Interviewer: The target is calmodulin: MADQLTEEQIAEFKEAFSLFDKDGDGTITTKELGTVMRSLGQNPTEAELQDMINEVDADGNGTIDFPEFLTMMARKMKDTDSEEEIREAFRVFDKDGNGFISAAELRHVMTNLGEKLTDEEVDEMIREADIDGDGQVNYEEFVTMMMSK

The starting minibinder is: LSEKFAQYLFQAFFSLLFFQYLLERYRRRKRRGDDDDEVEELEEELENPAAVMIKALWLAWKAEREAERARQ

A model of the two together, with the target as the first chain:
Amino acid sequence: MADQLTEEQIAEFKEAFSLFDKDGDGTITTKELGTVMRSLGQNPTEAELQDMINEVDADGNGTIDFPEFLTMMARKMKDTDSEEEIREAFRVFDKDGNGFISAAELRHVMTNLGEKLTDEEVDEMIREADIDGDGQVNYEEFVTMMMSK
Amino acid sequence: LSEKFAQYLFQAFFSLLFFQYLLERYRRRKRRGDDDDEVEELEEELENPAAVMIKALWLAWKAEREAERARQ
């Protein structure tokens, strides 16, 4: 998969987009974004939702259309700047600031915040994340693994 | 690609946007030297978005890996 999306990938993302585009008008509004975010266990304000859409909305029309969504998603999920911000998400839980989170702490976070993972899913995540098998998660390496091809 | 991968990637994308929004607000207020209580409240607000983003990213990665394995 080079930098291009195949027709099959585009169709898959379009179907996913349609799950959130309740009106079927080809855009995501603050209302629809808010519904998605609340289903994930988050509760952004209307102003926060508008700010998020403005970040993506190149045309300045106050909504996210499918081409904008595809462009930004591909860029954000593989962008080096996004990788650093994903490390920042892990750093929220790195109380010592040492680049590691204990496996126990990661399990606690994943089972108590946001949408619940099953115990089996958390076990799998910890196995992948604890590369050295020492009960400490080097989250810089874990992020690099997930963001690489 | 599977429908699960596309759905998880969609979720990860918006979680990343929200986390980035909150993180920038936190950094801005920290640079200004705002009240320590206000900064601490923002730090707590980052926990849930951070956890959600980590979950969605890992689920998307797992789904992509499974889809790649099925193609081989």

Where does it sit?

Designer: Its two helices lie between calmodulin's lobes, against methionine-rich hydrophobic pockets edged with acidic residues. Every structure here is computed rather than measured, as is every verdict on binding. Mutated positions are the binder's, and the residues they touch are calmodulin's.

Interviewer: The first candidate has methionine in place of Ala6, tyrosine in place of Phe18, isoleucine in place of Leu22 and leucine in place of Glu64. Ala6 touches Phe13, and Phe18 lies against Met37, Pro44 and Met52.

Designer: The set is predicted to be neutral, so the parent, our best design so far, stays. Tyr18 adds a hydrogen bond to Glu48 and Met6 reaches Ala16, without net benefit.

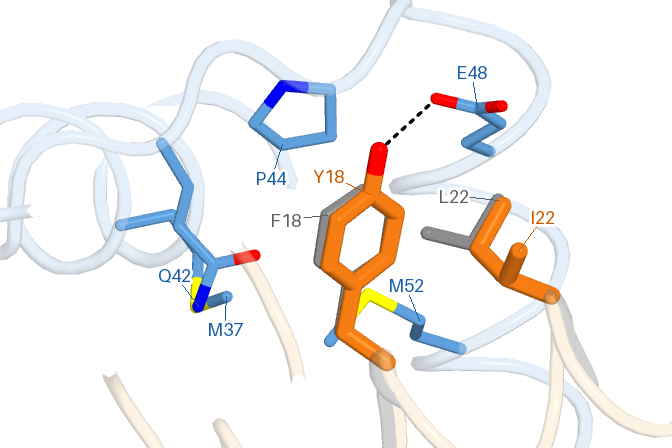
Tyr18 and Ile22 near calmodulin's Met37 and Glu48, with old side chains gray, new ones orange and target residues blue. The close-ups each come from a single predicted structure, whose polar contacts are dashed; only those that persist from model to model count as bonds in the text.

Interviewer: What about asparagine in place of Ala6, methionine in place of Phe13, tyrosine in place of Ser15 and lysine in place of Leu59? The binder's Phe13 contacts Phe69, Met72, Met73 and Lys76.

Designer: Predicted affinity falls. Met13 keeps only Met73, and that lost packing may outweigh Lys59's new salt bridge to Glu115.

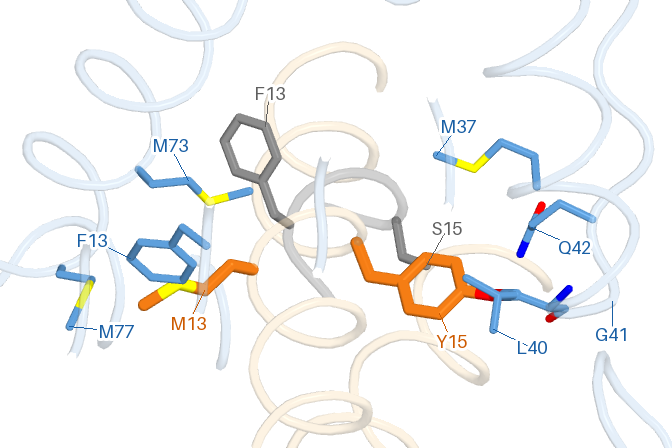
Met13 and Tyr15 with calmodulin's Met73 and Leu40.

Interviewer: Next is serine in place of Phe5, phenylalanine in place of Met53 and phenylalanine in place of Ile54. Met53 rests on Ile86, and Ile54 on Phe90, Phe93 and Met110.

Designer: It scores far below the parent, and no reliable binding arrangement emerges. Two rings may overcrowd this pocket.

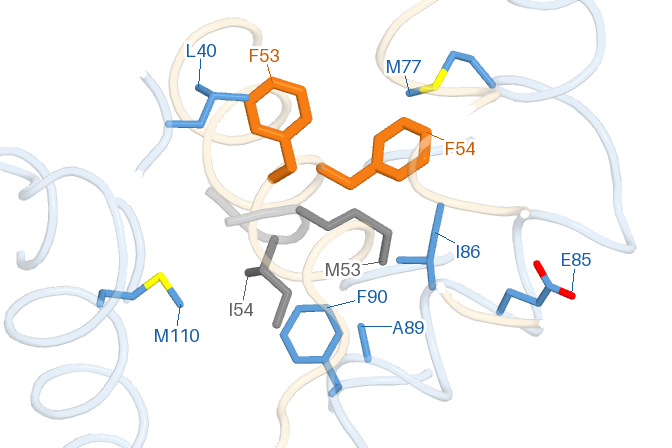
Phe53 and Phe54, laid onto the parent's pose, near calmodulin's Ile86 and Phe90.

Interviewer: And tyrosine in place of Phe18, valine in place of Glu47 and tryptophan in place of Ile54? Glu47 touches Val92 and Phe93.

Designer: Computed binding goes down sharply, leaving the pose uncertain. Tyr18 appeared in a tolerated set, so I suspect tryptophan's bulk, though Val47 could contribute.

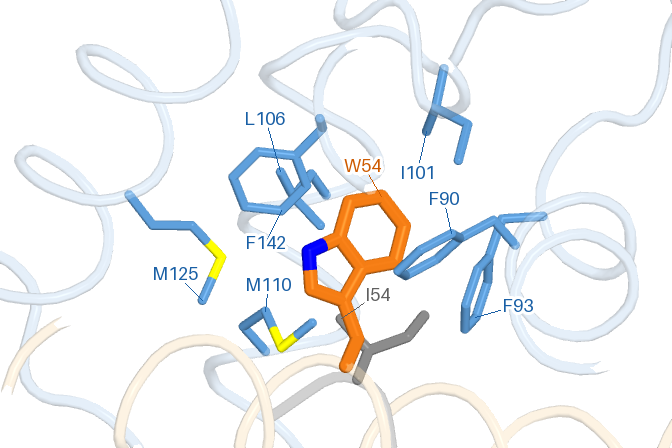
Trp54 among calmodulin's Phe90, Phe93 and Met110.

Interviewer: Consider threonine in place of Phe10, tyrosine in place of Phe13 and arginine in place of Leu59. Phe10 contacts Ala16, Phe17, Phe20 and Phe69, while Leu59 grazes Leu117.

Designer: Predicted affinity rises, making this the parent. Thr10 retains Phe20 and Phe69, Tyr13 hydrogen-bonds to Lys76's backbone, and Arg59 pairs with Glu115 and Glu121. Those polar links plausibly help, but the credit can't be divided.

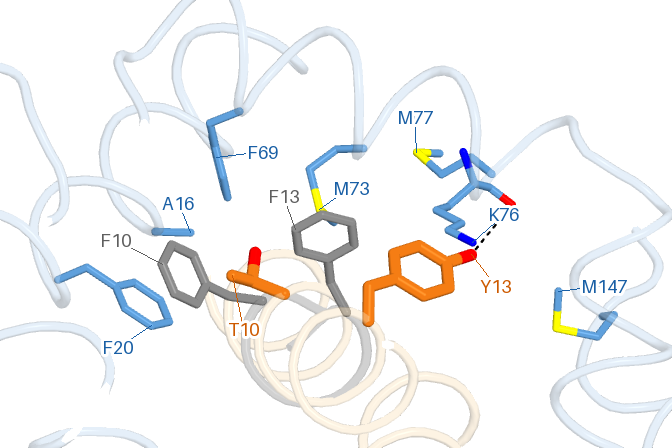
Thr10 and Tyr13 with calmodulin's Phe20, Phe69 and Lys76.

Interviewer: How about aspartate in place of Pro49, alanine in place of Ile54 and phenylalanine in place of Leu57? Leu57 sits against Ile86, Met146 and Met147.

Designer: They are predicted to be severely damaging, with no dependable model of the complex. Alanine may leave a cavity, and phenylalanine may crowd its neighbours.

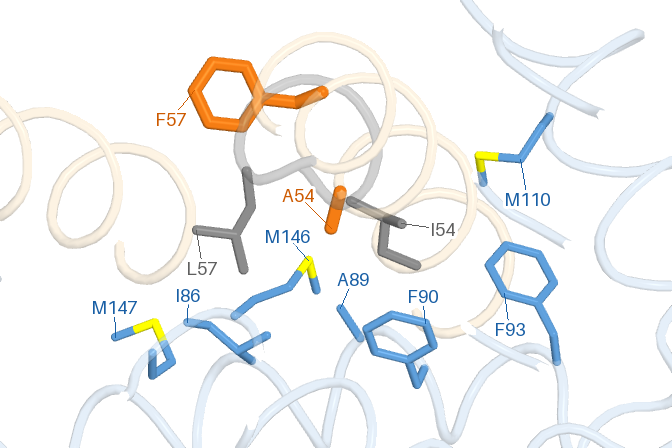
Ala54 and Phe57, laid onto the parent's pose, near calmodulin's Phe90 and Met146.

Interviewer: Take glutamate in place of Ser15, leucine in place of Phe18, alanine in place of Leu22 and tyrosine in place of Trp61. Phe18 spans Met37 to Met52, and Trp61 covers Glu128, Met145 and Met146.

Designer: This candidate scores below the parent. Tyr61 holds both methionines, but Leu18 retains just Met37, probably underfilling its patch.

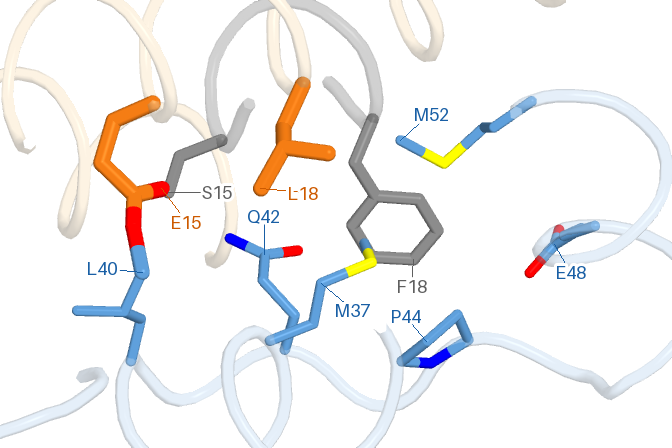
Leu18 and Glu15 near calmodulin's Met37 and Leu40.

Interviewer: Now methionine in place of Leu1, arginine in place of Glu24 and threonine in place of Val52. Leu1 touches Gln9, Glu24 has no lasting partner, and Val52 meets Leu40 and Gln42.

Designer: The combination is predicted to be beneficial, and all three carry forward. Met1 extends to Glu12 and Phe13, Arg24 pairs with Glu55, and Thr52 keeps valine's contacts. Reversing a charge beside an acidic surface may contribute.

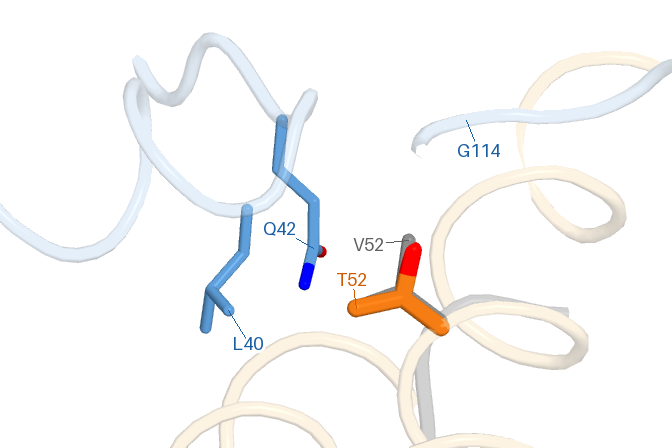
Thr52 beside calmodulin's Leu40 and Gln42.

Interviewer: What of aspartate in place of Leu17, tyrosine in place of Phe18, phenylalanine in place of Glu43 and lysine in place of Glu47? Leu17 and Phe18 touch Met52, Glu47 touches Phe93, and Glu43 has no regular contact.

Designer: Computed binding goes up, giving a new parent. Asp17 forms a salt bridge with Lys76, although Glu85 is close. Tyr18 bonds to Glu48, Phe43 covers Val92, and Lys47 stays on Phe93. Tyr18 brought no gain in earlier company, so the others may matter more.

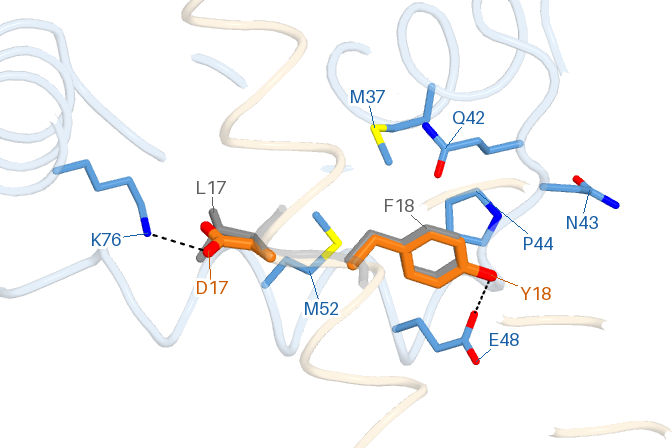
Tyr18 and Asp17 with calmodulin's Glu48 and Lys76.

Interviewer: Then tyrosine in place of Phe5, lysine in place of Tyr18 and tryptophan in place of Phe19? Tyr18 has its Glu48 bond, and Phe19 lies on Glu88, Ala89 and Val92.

Designer: Predicted affinity falls steeply. Lys18 pairs with Glu48, but the binder's Tyr21 and Arg25 lose their bonds to Asp51 and Glu48. Losing one ring and enlarging another may unsettle the helix.

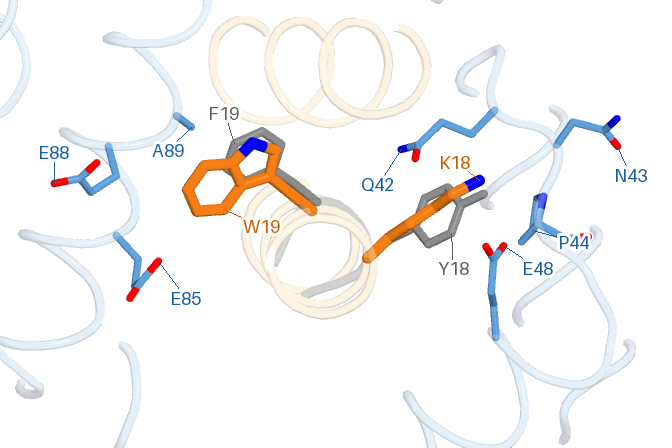
Lys18 and Trp19 near calmodulin's Glu48 and Glu88.

Interviewer: Suppose we have valine in place of Thr10, leucine in place of Ala50 and glutamine in place of Lys62. Thr10 touches Phe20 and Phe69, Ala50 touches Ala89 and Phe93, and Lys62 pairs with Glu124.

Designer: That is predicted to be deleterious. Val10 gains packing, but Gln62 hardly reaches Glu124, and Leu50 may be too large for its slot.

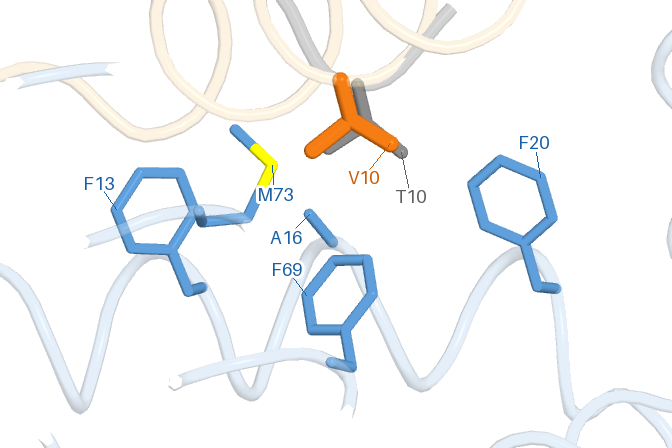
Val10 among calmodulin's Phe20, Phe69 and Met73.

Interviewer: And alanine in place of Leu16, tryptophan in place of Tyr18 and arginine in place of Ala50? Leu16 rests against Glu85 and Ile86.

Designer: It scores far below the parent. Ala16 nearly loses contact, and Trp18 trades the Glu48 bond for one to Gln42. Arg50 puts a bulky charge against Ala89 and Phe93, probably a poor match.

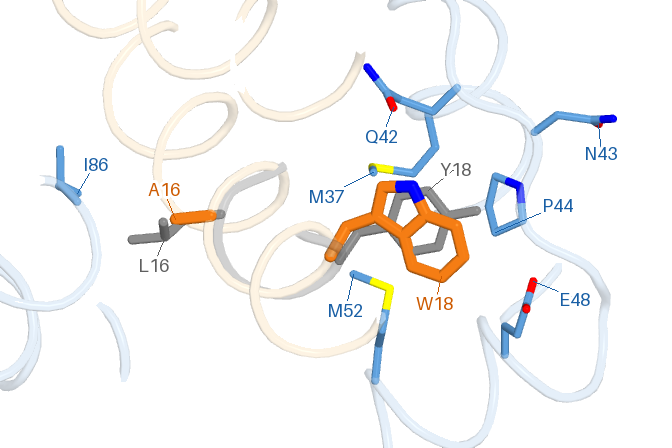
Trp18 and Ala16 near calmodulin's Gln42 and Ile86.

Interviewer: Here is asparagine in place of Phe43, glutamate in place of Lys55, histidine in place of Arg59 and glutamate in place of Lys62. Phe43 covers Val92, Lys55 bonds to the backbone of Leu113 and Glu115, and the other two pair with Glu115 and Glu124.

Designer: Computed binding goes down. Both salt bridges vanish, Asn43 leaves Val92, and Glu55 sits near the like-charged Glu115. This acidic rim likely prefers positive partners.

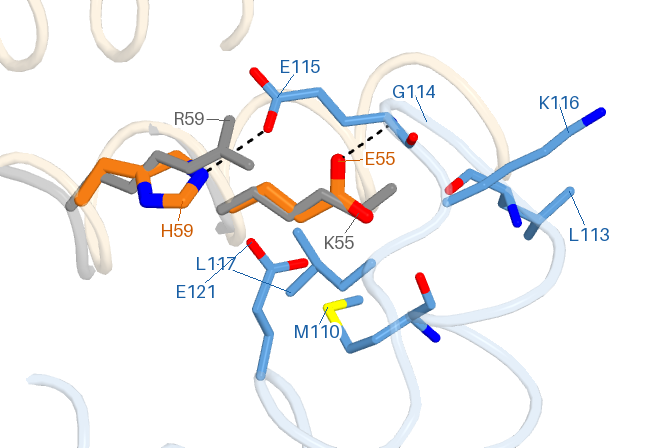
Glu55 and His59 near calmodulin's Leu113 and Glu115.

Interviewer: What about glycine in place of Glu3, methionine in place of Phe43 and glutamine in place of Glu64? Glu3 lies near Glu12 and Glu15, and Glu64 skims Lys149.

Designer: They are predicted to be tolerated, and the parent stays. Gly3 removes a repulsion, but the binder's Met1 loses packing and Met43 only brushes Val92, so the effects may cancel.

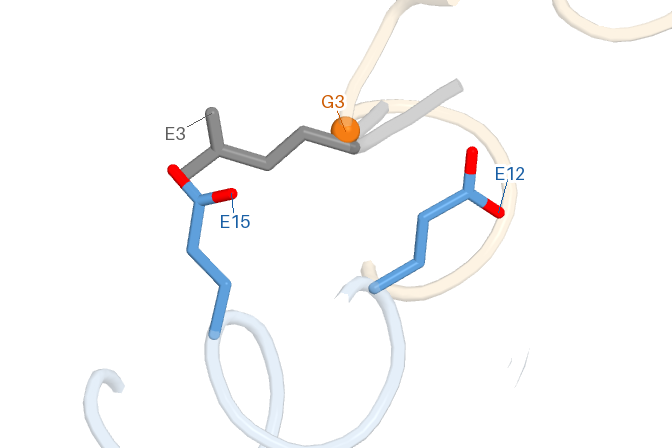
Gly3 near calmodulin's Glu12 and Glu15.

Interviewer: Next, valine in place of Leu9, serine in place of Phe14 and arginine in place of Leu16. Leu9 contacts Met73 and Met77, Phe14 nestles among Phe20, Leu33, Ile64 and Met72, and Leu16 touches Ile86.

Designer: Predicted affinity falls. Val9 and Ser14 give up nearly all that packing. Arg16 pairs with Glu85 but approaches Lys76, and probably can't repay the vacated pockets.

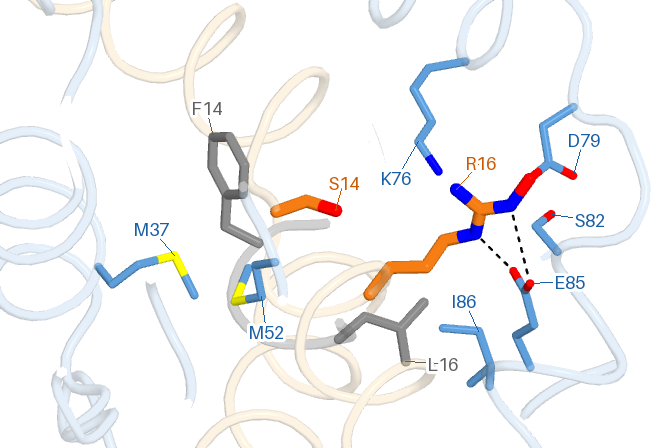
Ser14 and Arg16 near calmodulin's Met37, Lys76 and Glu85.

Interviewer: How about isoleucine in place of Phe5, asparagine in place of Gln20 and histidine in place of Glu68? Phe5 grazes Met77, Gln20 bonds to Glu88, and Glu68 pairs with Lys149.

Designer: Computed binding holds about level, so nothing is kept. Asn20 bonds to Glu85 instead, and the Lys149 bridge disappears, suggesting these edge contacts are adaptable.

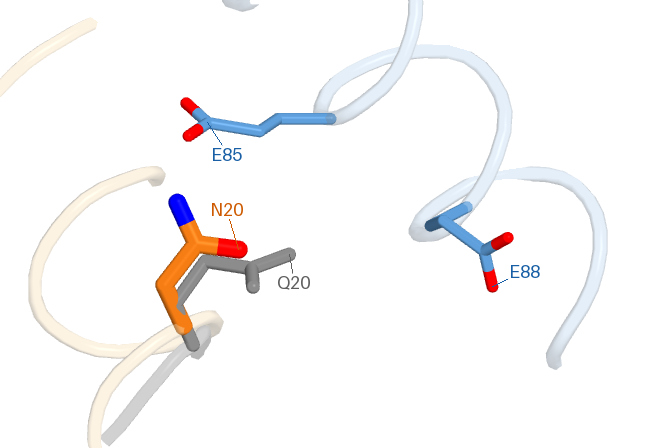
Asn20 with calmodulin's Glu85 and Glu88.

Interviewer: And tyrosine in place of Phe43, aspartate in place of Asn48 and tyrosine in place of Lys62? Asn48 bonds to Gly41's backbone, while the others touch Val92 and Glu124.

Designer: It scores alongside the parent, which remains. Asp48 loses its bond, but Tyr43 bonds to Val92's backbone and Tyr62 lies against Glu124. Contact at 62 may therefore matter as much as charge.

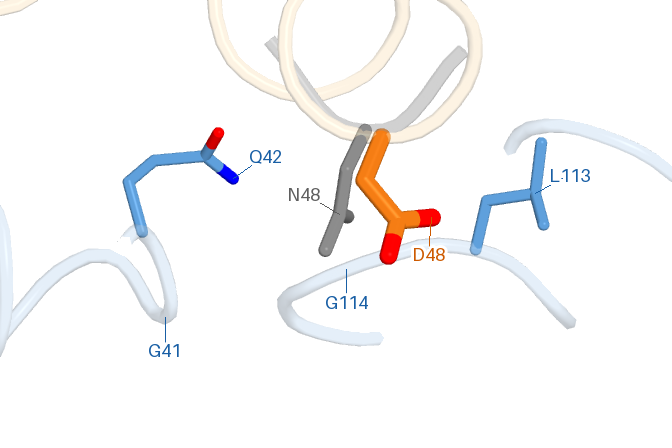
Asp48 near calmodulin's Gly41 and Gln42.

Interviewer: Consider arginine in place of Tyr18, lysine in place of Tyr21 and valine in place of Ile54. The tyrosines bond to Glu48 and Asp51, and Ile54 contacts Phe90, Phe93 and Met110.

Designer: These mutations are predicted to be damaging. Arg18 and Lys21 pair with Glu48 and Glu55, yet Arg18 loses Met52 and Val54 loses Phe93. Added charge apparently doesn't compensate for close packing.

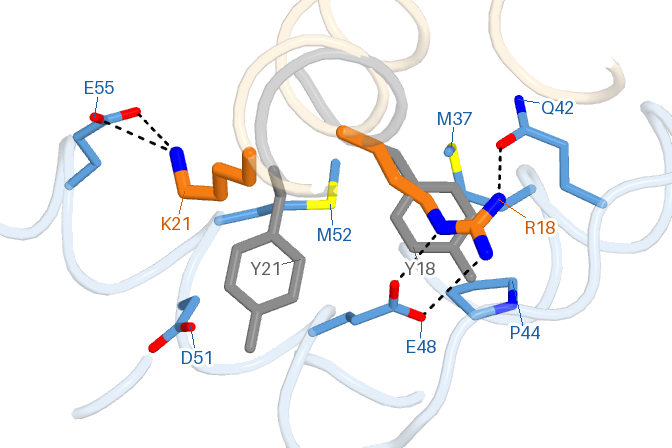
Arg18 and Lys21 with calmodulin's Glu48, Asp51 and Glu55.

Interviewer: Which design comes out best overall?

Designer: The standing parent, which scores far above the start and has a confidently predicted interface. It carries Met1, Thr10, Tyr13, Asp17, Tyr18, Arg24, Phe43, Lys47, Thr52 and Arg59: MSEKFAQYLTQAYFSLDYFQYLLRRYRRRKRRGDDDDEVEELFEELKNPAATMIKALWRAWKAEREAERARQ

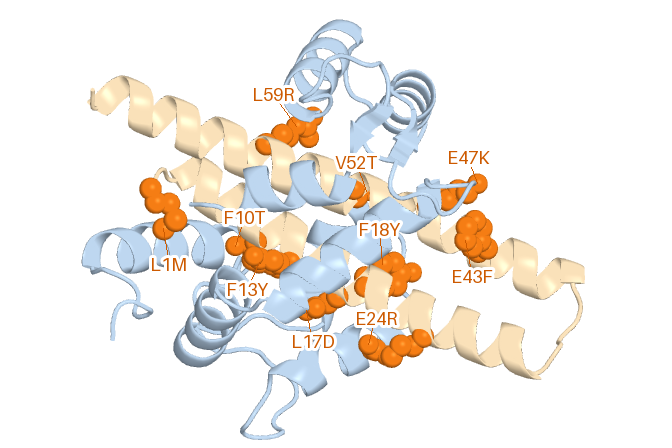
The final complex, with calmodulin pale blue, the binder pale orange and side chains that differ from the start as orange spheres.

Interviewer: So what does calmodulin want from a binder?

Designer: The mutations came in groups, so individual preferences are inferences. On the binder's first helix, the predictions favor hydrophobic Leu9, Phe14 and Leu16, with phenylalanine or tyrosine at 13 and 18. On the second, they favor small Ala50 and snug Ile54, beside Leu57, Trp58 and Trp61 on the methionine-rich surface. Around that core they favor positive side chains facing acidic ones, such as Lys55 and Arg59, while Asp17 has a basic partner in calmodulin's Lys76.

They disfavor resizing Ile54, enlarging Ala50, shrinking Phe14, trading the ring at 18 for a charge, and placing acids opposite calmodulin's Glu115 and Glu124.